# Antibody substitutions against a Micromonosporaceae thioredoxin

The target is a thiol-disulfide isomerase/thioredoxin from Micromonosporaceae, possibly one domain of a larger protein.

Target sequence: MADSVVGEGLDRALLERLGVEPGRVTLLQFSTAFCAPCRAVRRISAEVAALLPEVRHVEVDAESHLDEVRALEIGRTPTLLILDAGGRVTRRATGVPTKPQLIAALAGLLAA

The site spans the C-terminal helix (K99 to A111), the loop before it, the helix carrying R43 and E47, and strand residues around R91. The binder is an antibody Fv.

Starting design: VH: QVQLVQSGAEVKKPGESVKVSCKASGYTFRAYLDHWVRQAPGQGLEWMGWIVHVLRLIQYNEKFKGRVTITADKSTSTAYMELSSLRSEDTAVYYCARTTIDGTYWGQGTTVTVSS VL: DIQMTQSPSSLSASVGDRVTITCKASQNIYYNLAWYQQKPGKAPKLLISSGNTLQSGVPSRFSGSGSGTDFTLTISSLQPEDFATYFCQQEEPRSSTFGQGTKVEIK

Predicted structure:
């Protein structure tokens, strides 16, 4: 995990446009085309979501969501936001996280 | 700041079991992942498994074929690794490590010697 | 099982030298590669995660690069305290494996 963000609520309309379901912990990934590290984050996120049924991975094409990218201040891809069940951003990371760090972060949310 | 303190050195005979403990102190995170890694004399590191106790999630290295059992006791903030049916090639330093959102912290290591 | 092969197995270098250690994975591990430093009798210390992410408190002379199957740890100007064995580690997918190590000795 490169970065952390203190909890931040997102507008429901924005979450809907990004395909985020309320009530679940979400790994919200911003990606672009032709991005090898984005494929790595996708793979790790899919593996973790398979281990943790309460976690959903949602991948967003940043180029198709420029208004949302601007609103969320997404400066590079991949960027991974970890949302709690209420839609609040609990963590923000750029780059490729390690699988253990991601599991540890998610375990904190799931145990709450 | 998390500090991990492991149990003391063990001398065992082939066929016996060993249980190594790893007690965390200092700042306590609600969620973490405990790893177990070993290192035979003059050799590299070998991953044994990990546990996320709060989620009841465990993964093992299949090399050990069910000889390893990893557990944890939240009330004492202690993780355990038990290796059964010991062989001479199980002689190694056994490390615990804990990954939190803050980083990874390592125990001091526990030497286990298996001699016939 | 994913095998991690390090090169060289050992090297000797002088203080101030640029040191390069490589790690090759037997299959694509994307960026899921960490570099550790281990001094005799001590636990490993994480230097770099996710291929190129320098850990807090690690000197900036350490850097990581690469992705896929080929990874490199670079020490730009070797210091006396950098005498150690260096390991790479991958964590894909249900297992984790370490390279055999590279021992760095000062000449």
């Amino acid at each position: 995990m490169a970065d952390s963000v203190v909890g931040e609520g997102l507008d429901r309309a924005l979450l809907e446009r990004l395909g985020v379901e309320p009530g679940r912990v979400t790994l919200l990934q911003f990606s672009t085309a032709f991005c090898a590290p984005c494929r790595a984050v996708r793979r790790i996120s899919a593996e973790v979501a398979a281990l943790l049924p309460e976690v959903r991975h949602v991948e967003v094409d940043a180029e198709s969501h420029l208004d949302e990218v601007r609103a969320l201040e997404i400066g590079r891809t991949p960027t991974l936001l970890i949302l709690d069940a209420g839609g609040r951003v609990t963590r923000r990371a750029t780059g490729v996280p390690t699988k253990p760090q991601l599991i540890a972060a998610l375990a904190g949310l799931l145990a709450a | 700041q998390v500090q991990l303190v492991q149990s003391g050195a063990e001398v065992k005979k082939p066929g016996e079991s060993v249980k190594v403990s790893c007690k965390a102190s200092g700042y306590t995170f609600r969620a973490y992942l405990d790893h177990w890694v070993r290192q035979a004399p003059g050799q590299g590191l070998e991953w044994m498994g990990w546990i996320v106790h709060v989620l009841r999630l465990i993964q093992y290295n299949e090399k050990f074929k069910g000889r390893v059992t990893i557990t944890a006791d939240k009330s004492t903030s202690t993780a355990y690794m038990e290796l059964s049916s010991l062989r001479s090639e199980d002689t190694a330093v056994y490390y615990c490590a804990r990954t939190t959102i803050d980083g990874t912290y390592w125990g001091q290591g526990t030497t286990v010697t298996v001699s016939s | 099982d994913i095998q991690m092969t390090q090169s060289p197995s050992s090297l000797s270098a002088s203080v101030g030298d640029r040191v390069t250690i490589t790690c090759k994975a037997s299959q694509n591990i994307y960026y899921n590669l960490a570099w550790y430093q281990q001094k005799p009798g001590k636990a490993p210390k994480l230097l770099i995660s996710s291929g190129n992410t320098l850990q807090s408190g690690v000197p900036s002379r350490f850097s990581g690069s690469g992705s896929g199957t080929d990874f490199t740890l670079t020490i730009s100007s070797l210091q006396p305290e950098d005498f150690a064995t260096y390991f790479c580690q991958q964590e894909e997918p249900r297992s984790s494996t370490f390279g055999q190590g590279t021992k760095v000795e000062i000449k």

H: and L: mark the binder's heavy and light chains, each numbered sequentially, and unprefixed residues belong to the target. All structures and changes in binding here are computed, not measured. Each step modifies the reference, the best design so far.

## H:A31S/L:R94Y

H:A31 rests against A107, while L:R94 has no stable partner. The variant's engagement with the target likely fades, so the starting design remains the reference.

The serine hydrogen-bonds to the A104 and G108 backbone, and the tyrosine finds no partner. L:P93 loses a backbone hydrogen bond to K99 as L:E92 gains a salt bridge there. These contacts do not clearly explain the decline.

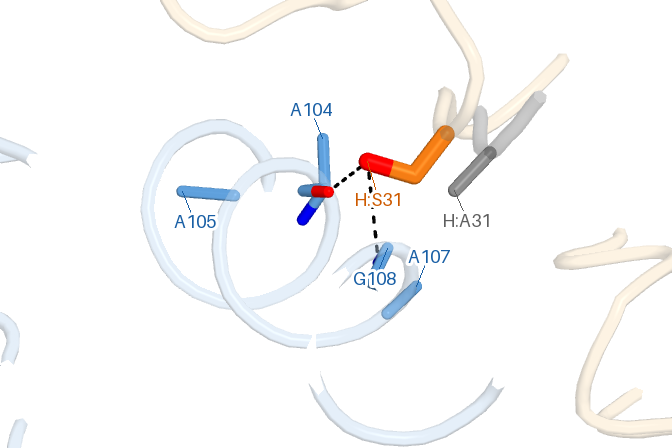
H:A31S beside A104, A105, A107 and G108, with the old side chain gray, the new one orange and target residues blue. Dashes in these pictures mark polar contacts in a single prediction; some don't hold up in repeat predictions, and the text doesn't count them.

## H:A31S/L:Y31E/L:R94K

H:A31 lies on A107, L:Y31 on P37 and V96, and L:R94 on nothing consistently. The result is a tighter predicted binder and becomes the reference.

H:S31 again bonds to the helix backbone, L:E31 forms a salt bridge with R43, and L:K94 stays unengaged. Since the previous variant also had the serine, the light chain probably makes the difference, plausibly through the new charge pair.

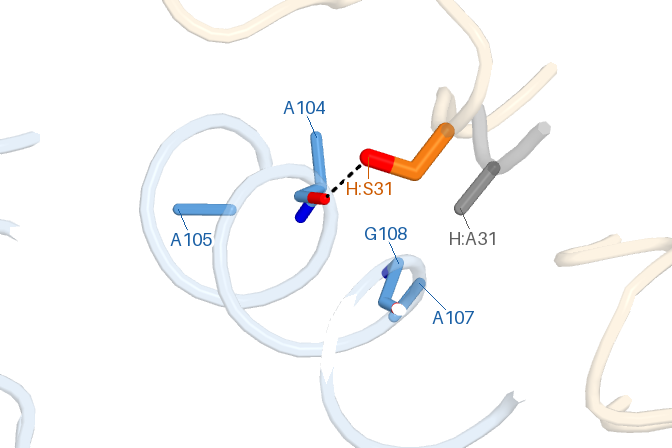
H:A31S with A104, A105, A107 and G108.

## H:G103L/L:Y30E/L:Q55D

L:Y30 packs against R43, while H:G103 grazes Q101 and L:Q55 grazes T98. Predicted binding strength shrinks, and the reference stands.

L:E30 pairs with R43, but the other two new residues make no lasting contact. With L:E31 already serving R43, another acid may not repay the lost aromatic packing.

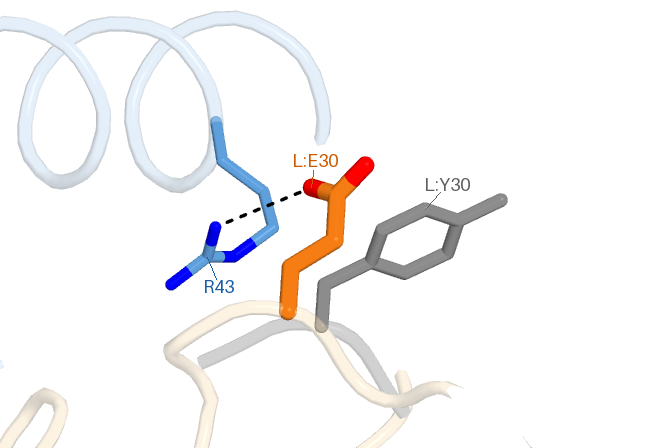
L:Y30E with R43.

## H:L55R/H:I101E/L:E31F

H:L55 covers A107, L110 and A111. H:I101 packs against R91 and A105, and L:E31 pairs with R43. The variant loses much of its predicted affinity and is dropped.

H:R55 and H:E101 form salt bridges with E54 and R91, while L:F31 trades its bridge for contact with A40. Placing charges on largely nonpolar patches may cost more than the new pairs return.

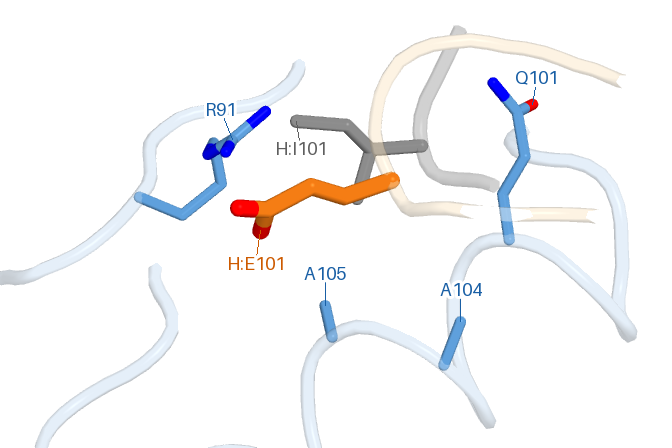
H:I101E with R91, Q101, A104 and A105.

## H:H35W/H:V52L/H:T100H

H:H35 sits on P100, H:V52 brushes I103 and A107, and H:T100 brushes Q101 and A104. Engagement likely fades sharply, leaving the reference unchanged.

H:L52 packs against I103 and A107, and H:H100 remains marginal. Both H:W35 and H:L33 lose touch with P100, suggesting that the added bulk unseats the helix.

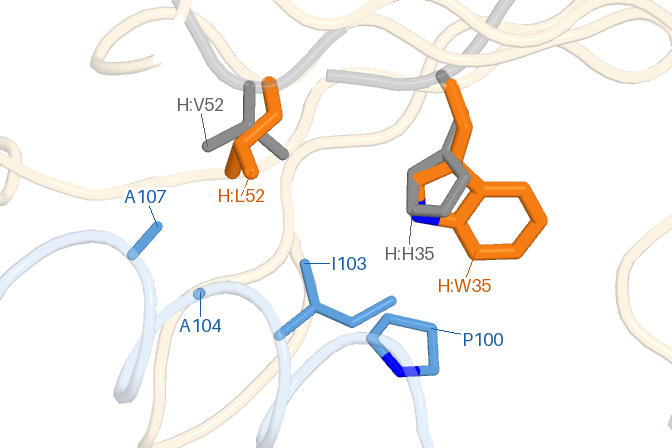
H:V52L/H:H35W with P100, I103, A104 and A107.

## H:T99V/H:I101F/L:E91L

H:T99 lies against P100 and Q101, H:I101 against R91 and A105, and L:E91 makes a backbone hydrogen bond with K99. This combination is predicted to bind more tightly and is carried forward.

H:V99 keeps the threonine's contacts, H:F101 extends to I82 and A93, and L:L91 packs against T98 and P100. H:D102 also gains a salt bridge with R91. Fuller nonpolar coverage is the likely benefit, though no substitution can be credited alone.

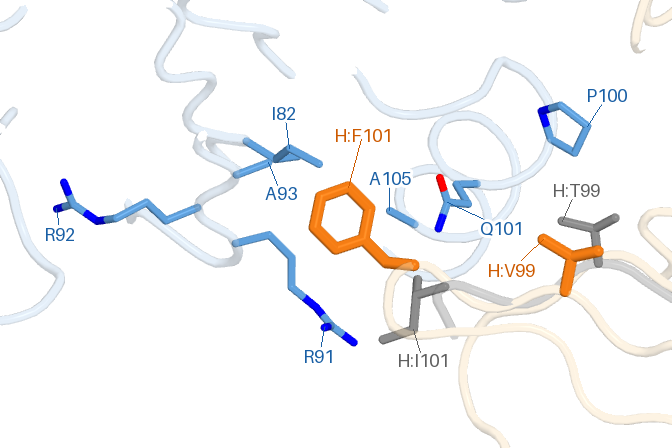
H:I101F/H:T99V with I82, R91, A93, P100, Q101 and A105.

## H:S31F/H:L55I/L:Y30D

H:S31 hydrogen-bonds to the backbone of A104, A105 and G108. H:L55 covers A107 and L110, and L:Y30 lies on R43. Predicted binding strength shrinks greatly, so the reference is kept.

H:I55 preserves the packing and L:D30 pairs with R43. H:F31 touches A107 and G108 but has no hydroxyl for the backbone bonds, a probable source of the loss.

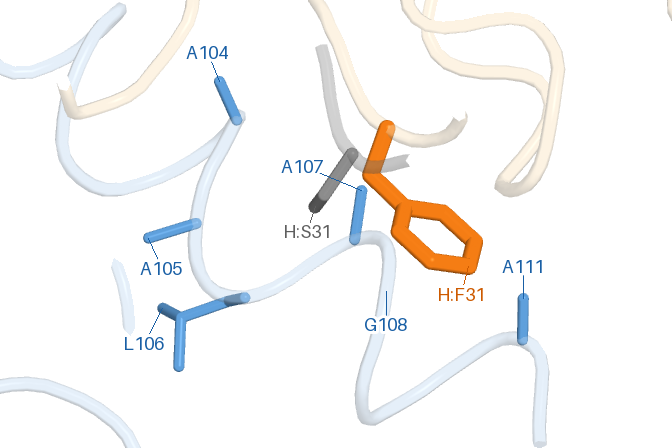
H:S31F with A104, A105, A107 and G108.

## H:Y32W/L:S50R

H:Y32 just reaches A104, and L:S50 hydrogen-bonds to the V96 and P97 backbone. The variant loses substantial predicted affinity and is set aside.

The tryptophan adds no contact, and neighboring H:S31 loses its bond to A105. L:R50 touches V96 without the serine's hydrogen bonds. Either disturbance could contribute.

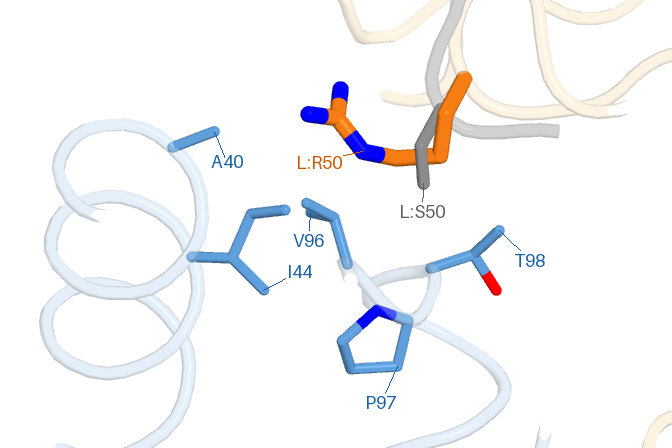
L:S50R with V96, P97 and T98.

## L:N32D/L:S50R/L:T53Q

L:N32 lightly contacts I44, E47 and K99, L:S50 bonds to the V96 and P97 backbone, and L:T53 grazes V96. Engagement likely remains steady, and the reference stays.

L:D32 forms salt bridges with R43 and K99, while L:Q53 remains peripheral. L:R50 packs against I44, V96 and T98 but brings its positive charge near R43. Gains and costs may cancel.

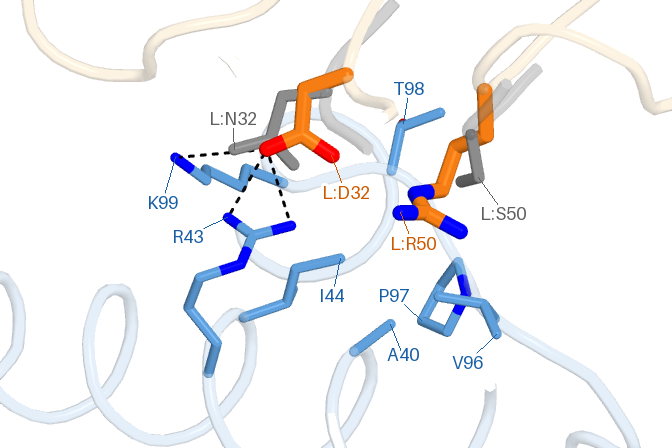
L:S50R/L:N32D with R43, I44, V96, T98 and K99.

## H:L55I/H:F101L/L:T53S

H:L55 covers A107 and L110, H:F101 spans I82, R91, A93, Q101 and A105, and L:T53 skims V96. The variant is predicted to bind about as tightly as the reference and is not adopted.

H:I55 adds A111, H:L101 gives up I82 and A93, and L:S53 changes little. Both heavy-chain positions seem to tolerate these hydrophobic alternatives.

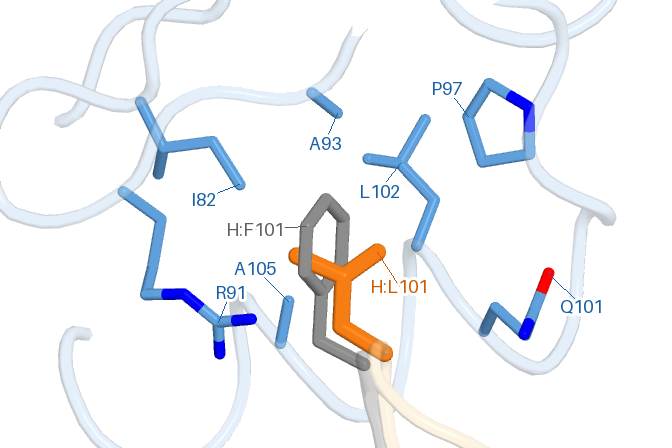
H:F101L with I82, R91, A93, Q101 and A105.

## H:T100S/L:T53W

H:T100 sits at the edge of Q101 and A104, and L:T53 at the edge of V96. Predicted binding strength shrinks, and neither substitution is kept.

L:W53 spreads over P37, G95 and V96, while H:S100 stays marginal. H:S31 loses its bond to A105, but the contacts otherwise offer little explanation.

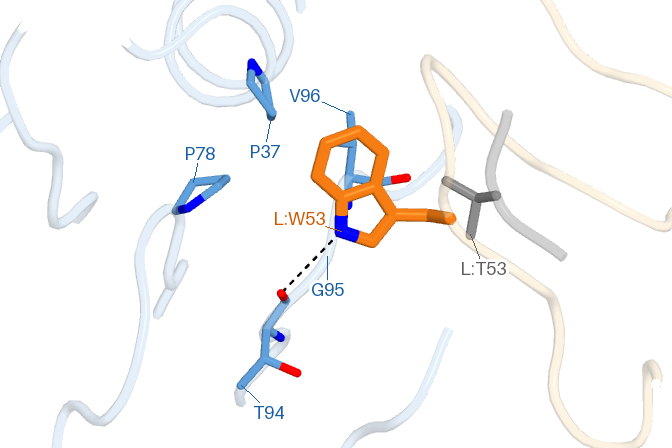
L:T53W with P37, G95 and V96.

## H:Y32D/H:V52A

H:Y32 grazes A104, and H:V52 grazes I103 and A107. The variant suffers a large loss of predicted affinity and is dropped.

Both replacements make only faint contact, and H:S31 loses all its hydrogen bonds to the helix. The original residues may help by holding CDR-H1 in position.

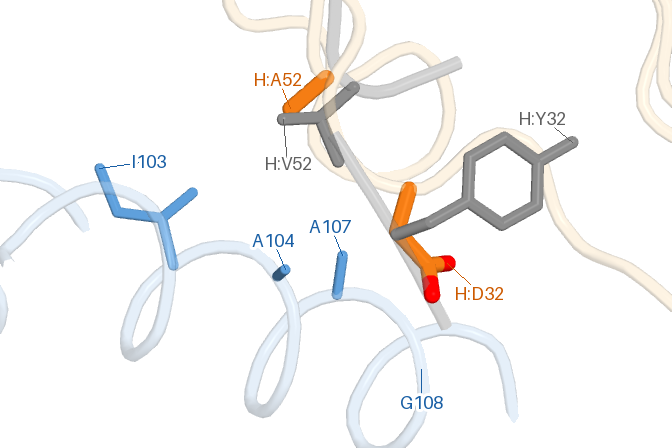
H:Y32D/H:V52A with I103, A104, A107 and G108.

## H:F101M/L:E92K

H:F101 fills the patch around R91 and A105, while L:E92 pairs with K99 close to the like-charged E47. Engagement likely fades, so the reference holds.

H:M101 reaches P97 but loses I82, A93 and a backbone hydrogen bond to Q101. L:K92 hardly contacts K99. The missing hydrogen bond and salt bridge may both matter.

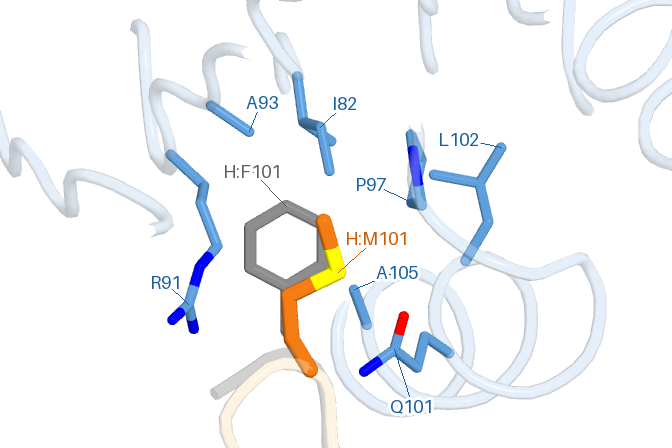
H:F101M with I82, R91, A93, P97, Q101 and A105.

## H:V99F/H:F101Y/H:D102E

H:V99 packs against P100 and Q101, H:F101 reaches I82 and A93, and H:D102 pairs with R91. The result is a far looser predicted binder and is discarded.

H:E102 keeps the salt bridge, but H:F99 loses Q101 and H:Y101 loses I82 and A93. CDR-H3 may have too little room for these larger side chains.

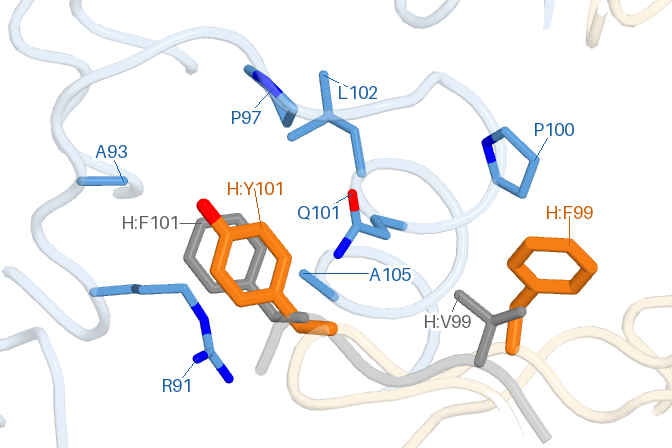
H:F101Y/H:V99F with R91, A93, P100, Q101 and A105.

## H:S31T/L:N32T

H:S31 bonds to the A104, A105 and G108 backbone, and L:N32 brushes I44, E47 and K99. Predicted binding strength shrinks markedly, and the reference is retained.

L:T32 packs against I44. H:T31 keeps only the bond to A104, and H:F101 slips off I82 and A93. Even an added methyl may crowd this close approach to the helix.

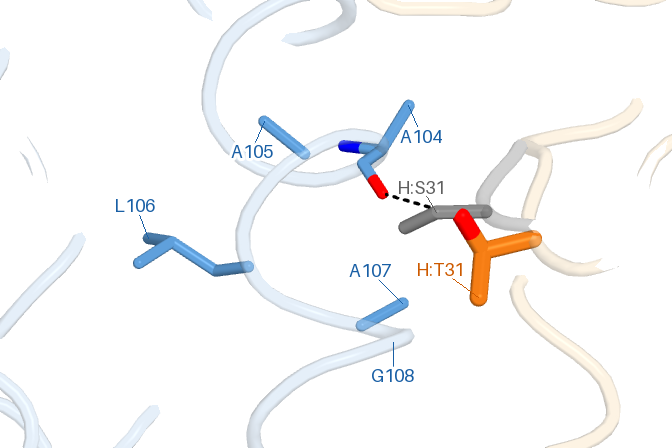
H:S31T with A104, A105, A107 and G108.

## H:S31P/H:Y32T/H:D102Y

H:S31 bonds to the helix backbone, H:Y32 grazes A104, and H:D102 pairs with R91. The variant loses a great deal of predicted affinity and is not kept.

H:P31 merely rests on A107 and G108, H:T32 has no stable contact, and H:Y102 touches D3 instead of R91. Removing polar anchors from two loops probably explains the drop.

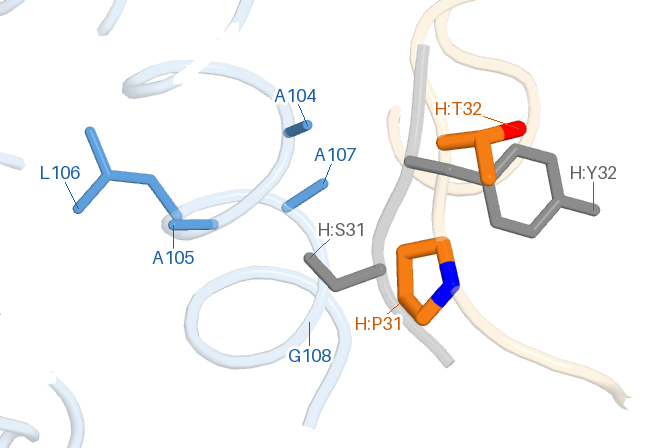
H:S31P/H:Y32T with A104, A105, A107 and G108.

## L:N32D/L:P93I

L:N32 lightly contacts I44, E47 and K99, and L:P93 packs against K99. Engagement likely intensifies, making this variant the reference.

L:D32 again bridges R43 and K99, while L:I93 packs against E47, V48, L51 and K99. L:E92 loses its K99 bridge but also its unfavorable approach to E47. Better charge placement and broader packing plausibly both help.

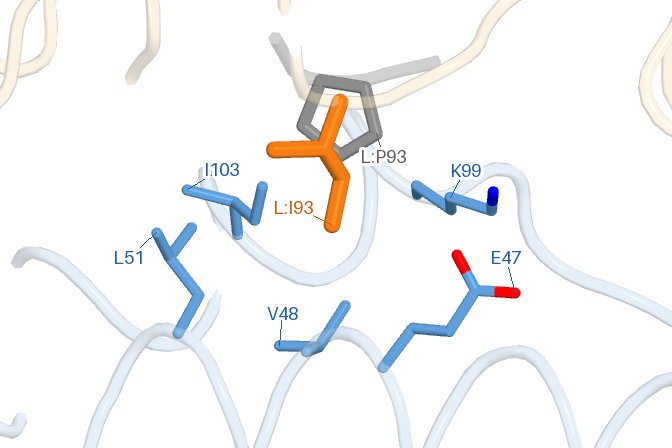
L:P93I with E47, V48, L51 and K99.

## The resulting design

The best design carries H:A31S/H:T99V/H:I101F and L:Y31E/L:N32D/L:E91L/L:P93I/L:R94K. It is predicted to bind far better than the start, and its interface is modelled with confidence.

Sequence: VH: QVQLVQSGAEVKKPGESVKVSCKASGYTFRSYLDHWVRQAPGQGLEWMGWIVHVLRLIQYNEKFKGRVTITADKSTSTAYMELSSLRSEDTAVYYCARVTFDGTYWGQGTTVTVSS VL: DIQMTQSPSSLSASVGDRVTITCKASQNIYEDLAWYQQKPGKAPKLLISSGNTLQSGVPSRFSGSGSGTDFTLTISSLQPEDFATYFCQQLEIKSSTFGQGTKVEIK

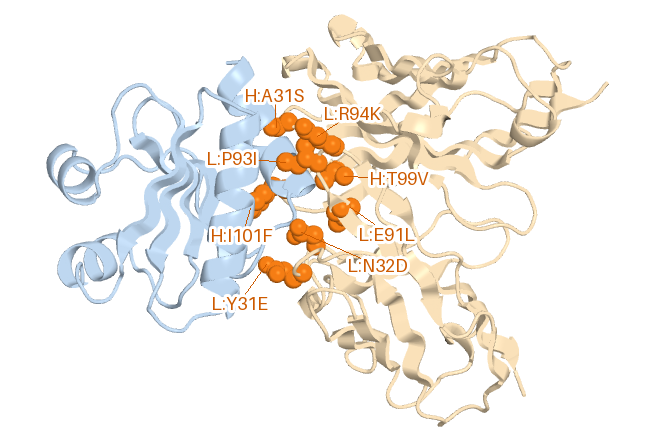
The whole complex, with the target pale blue, the binder pale orange and side chains that differ from the start as orange spheres.

## What the target wants

Every step combines substitutions, so preferences at single positions are inferences. Along the C-terminal helix, the predictions favor serine at H:31 to bond with the backbone, flanked by hydrophobic H:L33, H:V54 and H:L55. In CDR-H3 they favor a compact valine at H:99, phenylalanine or leucine at H:101, and an acid at H:102 facing R91.

On the light chain, they favor acids at L:31 and L:32 for R43 and K99, serine at L:50 for the V96 backbone, and aliphatic side chains at L:91 and L:93 for T98 and the V48/L51 patch.

The predictions argue against replacing H:S31 or H:Y32, adding bulk at H:35 or H:99, and putting charge at H:55 or H:101. Variants that trade L:Y30 for an acid also fare worse, so an extra salt bridge is not by itself a sign of a better design.